The target is a TfoX N-terminal domain-containing protein from Microbacteriaceae.

Target sequence: MVSSVAATESYENLAVLMRDEEGVAVTGDGLTVHGTVFAFLDGDDLVVELPAARGADLQERGIARAHAAEGSPARDWVRVDDQQLWPELAGEAHTFVGEPAVGGDS

Starting minibinder sequence: DEEEEEEEEDEEIYRIIFYILYEIAYKIIMYLIRRFGGKNKPLNWLYNIFKNIVEDFEREEEEYYELAYRMYFLLRFLIRLLRRLLREESN

Backbone model:
Amino acid sequence: MVSSVAATESYENLAVLMRDEEGVAVTGDGLTVHGTVFAFLDGDDLVVELPAARGADLQERGIARAHAAEGSPARDWVRVDDQQLWPELAGEAHTFVGEPAVGGDS
Amino acid sequence: DEEEEEEEEDEEIYRIIFYILYEIAYKIIMYLIRRFGGKNKPLNWLYNIFKNIVEDFEREEEEYYELAYRMYFLLRFLIRLLRRLLREESN
């Protein structure tokens, strides 16, 4: 749970940028869209919820790692330590989690 | 081979798209840096990401569609940041 200064600063920059996106709030639990967390910092990783196929693809390519989410094992969370990809993946997670329950609850 | 030729055509299209996105992003970044410089941490952070995307493009380390996709998301954030900073300046 301890984050480096660099990861914390990068996450803070991301949060400032994300707060202008539709429905986003920055909370102690992470970045939320309409009250549902879609991204948070854990250690030096950005943890994001993505569609299962997308998360699996990123893991296969070695870009992301599986996240064993406490209390939410059915959600497809992945961990990404490459900060170059944080804006794009946070944006994807925001869109995915923020969609109405049309494609299910993942 | 036909499959190779189609891949080359797709890569050319995404290379052109990348250049378009790059030009727009570069202009927004330069405008914002001139007005807000080193005092805006999110801007500086996005600028560093921009430079890395361009470096990867120059080194041909990624496919052009991947580079265009990264630049597209960067541009989205830059536009949002531009709107936020201009709004704050008007207050």
């Amino acid at each position: 749970m301890v984050s480096s200064v660099a990861a914390t600063e990068s996450y803070e920059n991301l949060a400032v940028l994300m707060r202008d996106e539709e429905g986003v709030a920055v909370t102690g639990d992470g970045l939320t869209v309409h009250g549902t967390v879609f991204a948070f910092l854990d250690g030096d990783d950005l943890v994001v919820e993505l569609p299962a196929a997308r998360g699996a693809d990123l893991q296969e390519r070695g870009i992301a790692r599986a996240h064993a989410a406490e209390g939410s094992p059915a959600r497809d969370w992945v961990r990404v330590d490459d900060q170059q990809l944080w804006p794009e993946l946070a944006g994807e997670a925001h869109t995915f989690v923020g969609e109405p329950a049309v494609g299910g609850d993942s | 081979d036909e499959e190779e030729e189609e891949e080359e055509e797709d890569e050319e299209i995404y290379r052109i798209i990348f250049y378009i996105l790059y030009e727009i992003a570069y202009k927004i970044i330069m405008y914002l840096i001139r007005r807000f410089g080193g005092k805006n941490k999110p801007l500086n952070w996005l600028y560093n990401i921009f430079k890395n995307i361009v470096e990867d493009f120059e080194r041909e380390e990624e496919e052009y569609y991947e580079l265009a996709y990264r630049m597209y998301f960067l541009l989205r954030f830059l536009i949002r940041l531009l709107r936020r900073l201009l709004r704050e300046e008007s207050n």

All structures and changes in binding described here are computational predictions, and none has been checked by measurement.

## Variant 1: L81N and R84D

Both substitutions lie in the binder's third helix, where L81 packs against target L17 and R84 forms a salt bridge with target D20, close to the target's R19. Predicted affinity falls sharply, and the starting design remains the current lead. The variant cannot be placed reliably on the target. A polar asparagine beside a leucine and an aspartate facing another aspartate are both plausible causes.

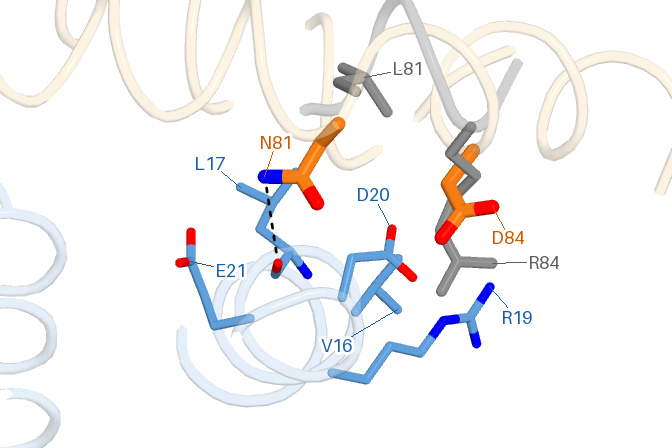
L81N and R84D near target L17, R19 and D20, with old side chains in gray, new ones in orange and target residues in blue. Here and below, any dashes link polar atoms that lie close in one sampled model; the discussion ignores those that don't recur across predictions.

## Variant 2: W45Y and I49R

In the binder's second helix, W45 hydrogen-bonds to target S10 and lies against N13, L14, L17, W86 and P87, while I49 touches target P87. This variant is predicted to bind far more weakly and is set aside. No dependable complex emerges. Tyrosine may cover too little of the tryptophan's site, or arginine may bring charge onto a nonpolar patch.

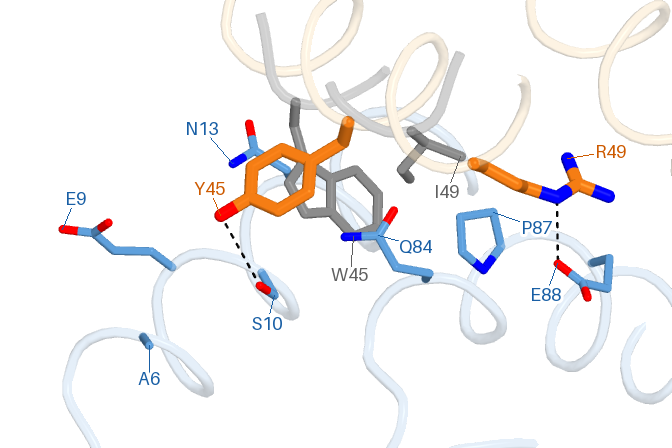
W45Y and I49R with target S10, N13, Q84 and P87.

## Variant 3: K41Y and P42Y

On the same helix, binder K41 only grazes target N13, and P42 rests on target V16 and L17. Predicted affinity is much lower, so the lead is unchanged. The binding geometry is too uncertain to read, although adjacent aromatic rings may be too bulky here.

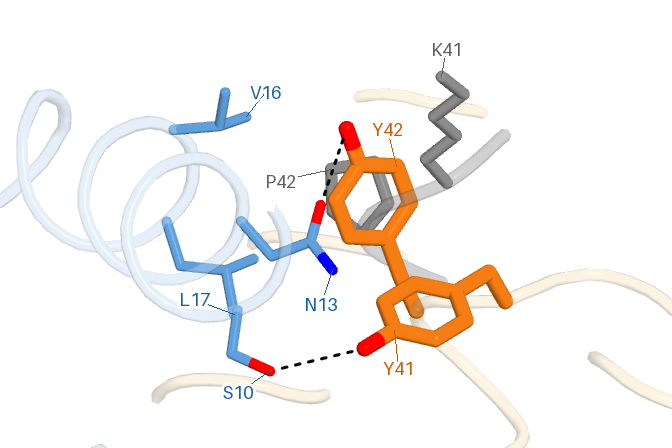
K41Y and P42Y beside target N13, V16 and L17.

## Variant 4: E66P and R84Q

These substitutions remove third-helix charges: binder E66 pairs with target R61, and binder R84 with target D20. Predicted affinity falls, and neither is kept. The new glutamine hydrogen-bonds to target D20 and the V16 backbone, but the proline makes no lasting contact, and binder R76 loses its salt bridge to target E21. Lost charge pairs could explain the result, as could proline's tendency to disrupt a helix.

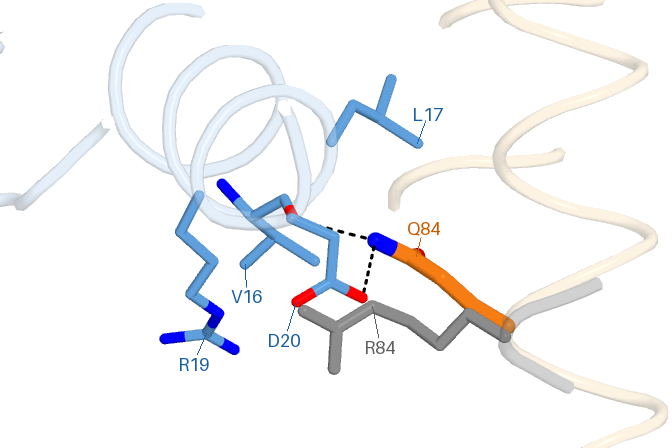
R84Q near target V16, R19 and D20.

## Variant 5: P42L and R70K

Binder P42 contacts target V16 and L17, whereas R70, in the third helix, just brushes target Q84, L85 and E88. The variant is predicted to bind more weakly than the current lead and is dropped. L42 adds contact with target N13, and K70 settles against target Q84 and L85. However, binder W45 leaves target P87, and binder L81 leaves target L17. The local gains may come at the expense of more valuable nonpolar packing.

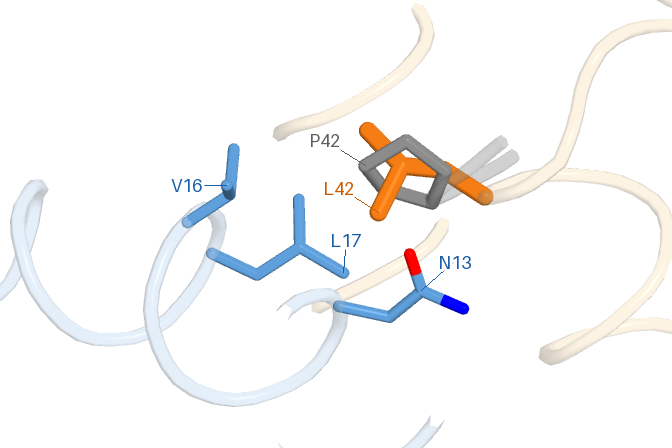
P42L with target N13, V16 and L17.

## Variant 6: F73H and R84I

In the third helix, binder F73 lies against target E88 and G91, and binder R84 pairs with target D20 while sitting near the like-charged R19. Predicted affinity rises, and this variant becomes the current lead.

H73 keeps the contact with target E88, and I84 packs on target L17 and D20. Binder R83 takes over the salt bridge to D20, and binder F77 reaches target L14, although the link from binder R76 to target E21 is lost. Isoleucine may extend the hydrophobic contact while relieving repulsion from R19, but its contribution cannot be separated from the histidine's.

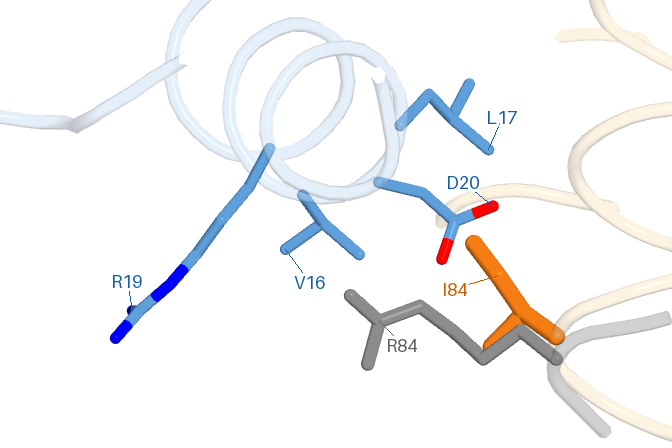
R84I among target V16, L17, R19 and D20.

## Variant 7: R80M

Binder R80, in the third helix, packs against and forms a salt bridge with E21 in a target loop. With methionine here, predicted affinity falls steeply, and the lead keeps its arginine. The binder shifts on the target: M80 now touches target G91, binder N52 loses target Q84, and binder E66 loses target R61. The pairing with E21 probably helps hold the binder in register.

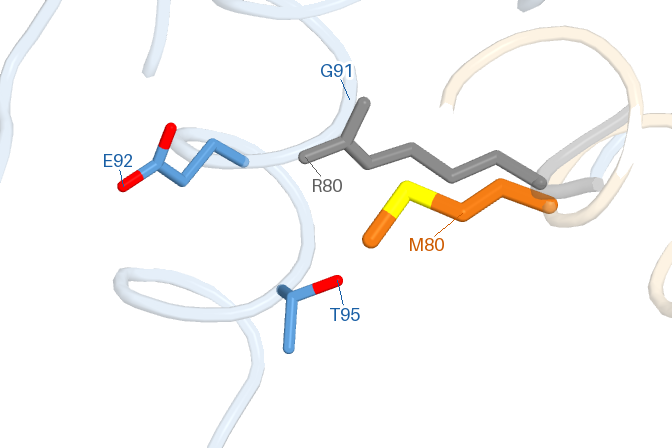
R80M near target G91, E92 and T95, with the old binder superimposed on the new pose.

## Variant 8: Y69R and F77Y

Along the third helix, binder Y69 packs on target E88 and E92 and hydrogen-bonds to the latter. Binder F77 sits against target L14, L17, M18 and P87. Predicted affinity is lower, and the pair is not adopted.

R69 forms salt bridges with both glutamates but comes near target R54. Y77 keeps the ring's packing and adds a hydrogen bond to the target's P87 backbone. The contacts alone do not explain the decline, though burying a hydroxyl among nonpolar residues may cost more than that bond repays.

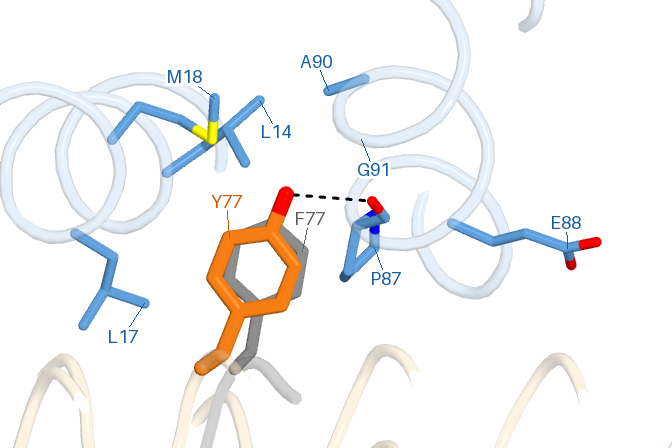
F77Y surrounded by target L14, L17, M18 and P87.

## Variant 9: W45T and F77I

Binder W45 and F77 both contact target L14, L17 and P87, reaching them from different helices. The variant is predicted to bind much more weakly, leaving the lead as it is. No credible binding arrangement is found. Smaller, β-branched side chains probably cannot fill the space these rings occupy.

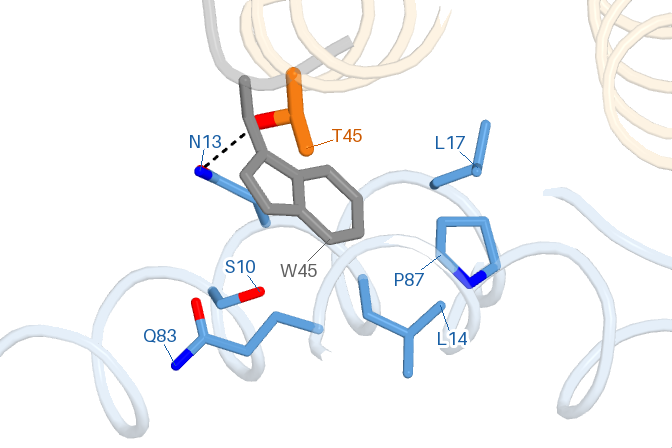
W45T with target S10, N13, L14, L17 and P87.

## Variant 10: I49M and R83F

Binder I49 touches target P87, and binder R83, in the third helix, supplies a salt bridge to target D20. Predicted affinity drops a long way, and both substitutions are discarded. M49 contacts target Q84 as well as P87, but F83 finds no stable partner. Binder I84 also loses D20, and binder P42 loses target L17. A looser hold around D20 is a likely cause, although the methionine may contribute.

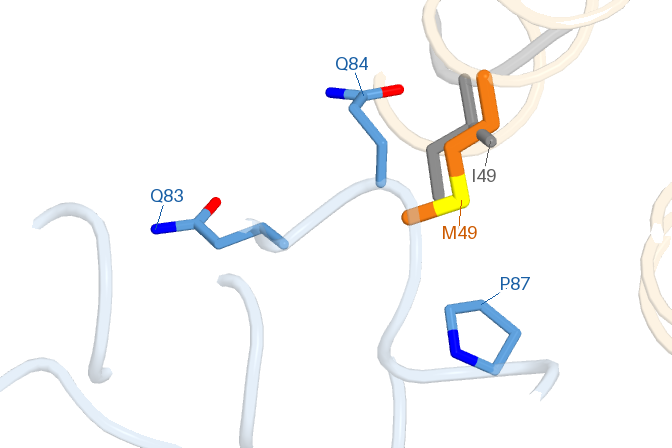
I49M beside target Q83, Q84 and P87.

## Variant 11: P42Q

In the current lead, binder P42 packs only on target L17. The glutamine variant is predicted to bind more tightly and becomes the new lead. Q42 lies along target N13, V16 and L17 and hydrogen-bonds to N13. Leucine reached the same residues in variant 5, so the polar amide may be what matters, though that comparison is clouded by the accompanying R70K.

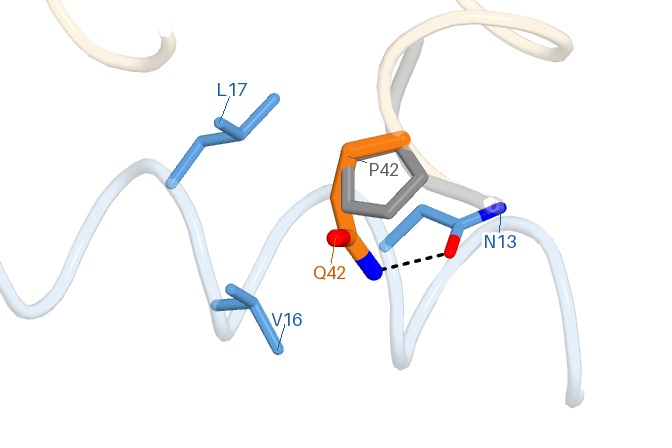
P42Q alongside target N13, V16 and L17.

## Variant 12: I49V and R87M

Binder I49 rests on target P87, while binder R87, late in the third helix, forms a salt bridge with target D20. Predicted affinity is far lower, so the lead stands. V49 retains P87 and gains packing and a backbone hydrogen bond with target Q84. M87 has no persistent contact, and binder R83 and I84 both lose D20. This resembles variant 10 and suggests that D20 needs its arginines, but both variants also alter binder position 49.

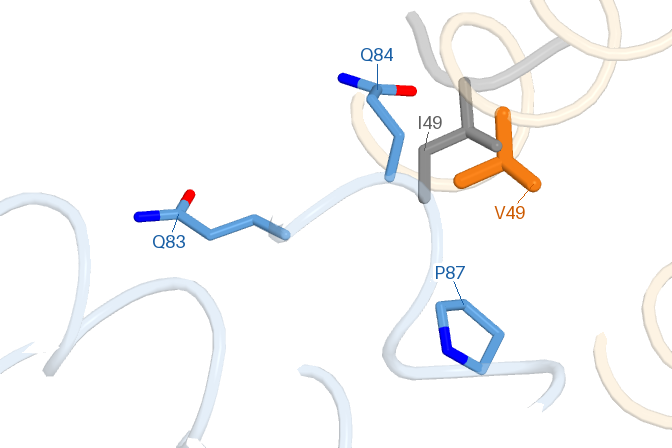
I49V near target Q83, Q84 and P87.

## Variant 13: N52A and H73D

Binder N52, in the second helix, hydrogen-bonds to target Q84, and binder H73 packs against target E88. This combination is predicted to bind far more weakly and is not carried forward. A52 still touches Q84 but without the hydrogen bond, and D73 puts a negative charge beside E88. Binder Y69 loses target E92, and binder R83 loses its bridge to target D20. Repulsion from the acidic surface is a plausible explanation.

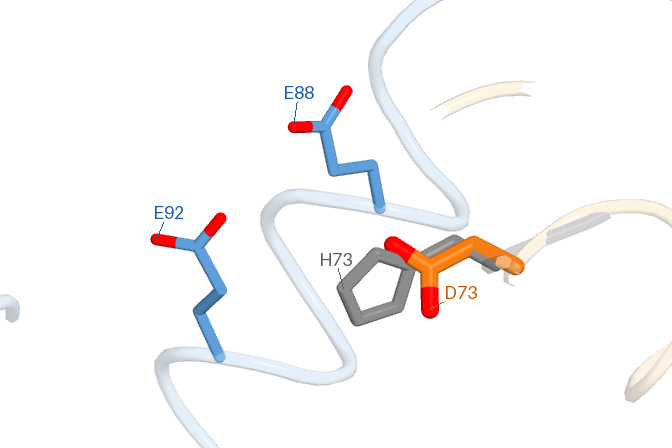
H73D facing target E88 and E92.

## Variant 14: R80A

Binder R80 still pairs with target E21 in the current lead. Shortening it to alanine lowers predicted affinity, and the arginine stays. A80 makes only glancing contact with target L17 and D20, and binder R83 also loses a salt bridge to E21. Together with R80M, this suggests that the position needs a positive charge with enough reach.

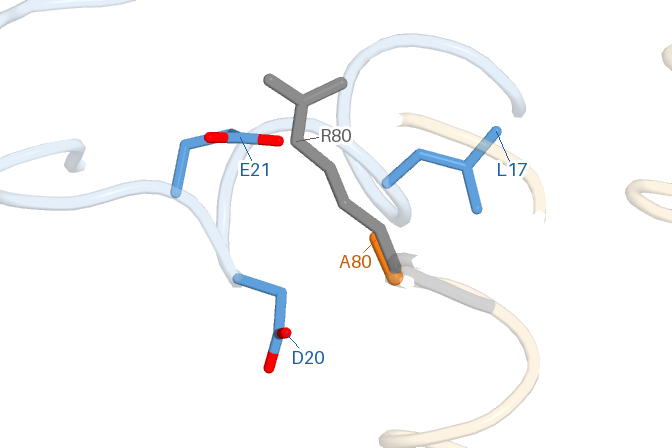
R80A near target L17, D20 and E21.

## Variant 15: L81Y

Binder L81 packs against target L17. Predicted affinity falls markedly with tyrosine, and the lead is retained. The model gives no trustworthy placement, so the cause is uncertain. Asparagine here was also part of a variant with much lower predicted affinity, consistent with a site that suits a medium-sized nonpolar side chain.

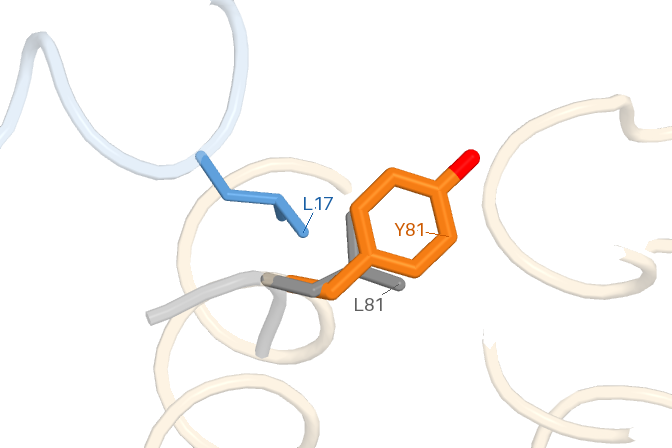
L81Y next to target L17.

## Variant 16: N52G and Y69R

In the current lead, binder N52 hydrogen-bonds to target Q84, and binder Y69 contacts target E88 and E92. Predicted affinity is higher, and both substitutions are kept.

G52 scarcely reaches Q84, while R69 forms salt bridges with E88 and E92 despite the nearby target R54 and R61. Binder R70 gains contact with target L85, and binder H73 with target G91. Charge pairing plausibly helps, although neither substitution is tested alone. The result also makes F77Y the likelier liability in variant 8, and H73D in variant 13.

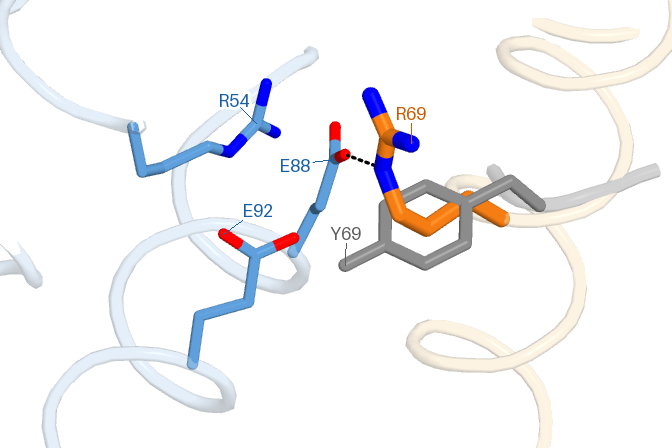
Y69R with target R54, E88 and E92.

## What the target favors

The best design overall is variant 16, which carries P42Q, N52G, Y69R, F73H and R84I. Its interface is modelled with confidence, and it is predicted to bind far more tightly than the starting design.

Final sequence: DEEEEEEEEDEEIYRIIFYILYEIAYKIIMYLIRRFGGKNKQLNWLYNIFKGIVEDFEREEEEYYELARRMYHLLRFLIRLLRILLREESN

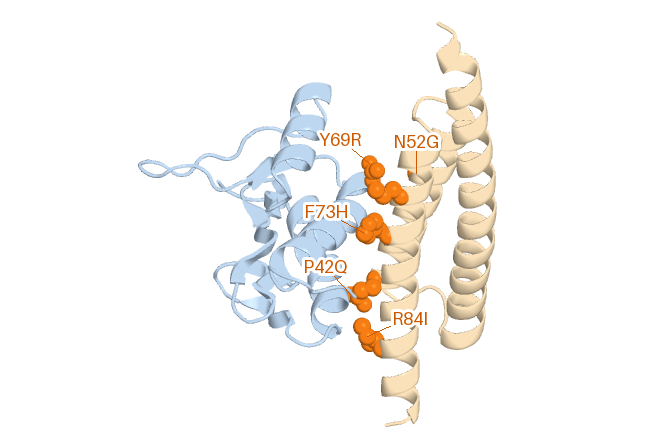
The final complex, with the target in pale blue, the binder in pale orange and side chains that differ from the start as orange spheres.

The predictions favor a hydrophobic center covering target L14, L17, M18 and P87. On the binder, this means large aromatics at W45 and F77, supported by aliphatic L46, I49, L81 and I84. At the edge, binder Q42 suits target N13 by combining packing with a hydrogen bond.

Around that center, they favor complementary charges: binder R80, R83 and R87 for target D20 and E21, binder R69 for target E88 and E92, and binder E66 for target R61. Histidine fits at binder position 73, and the hydrogen bond from binder N52 appears dispensable.

They disfavor removing R80 or enlarging L81 to tyrosine. Evidence from paired substitutions also argues against shrinking the central aromatics, adding polar groups to the hydrophobic center, removing the arginines near target D20, and placing acids opposite target D20 or E88.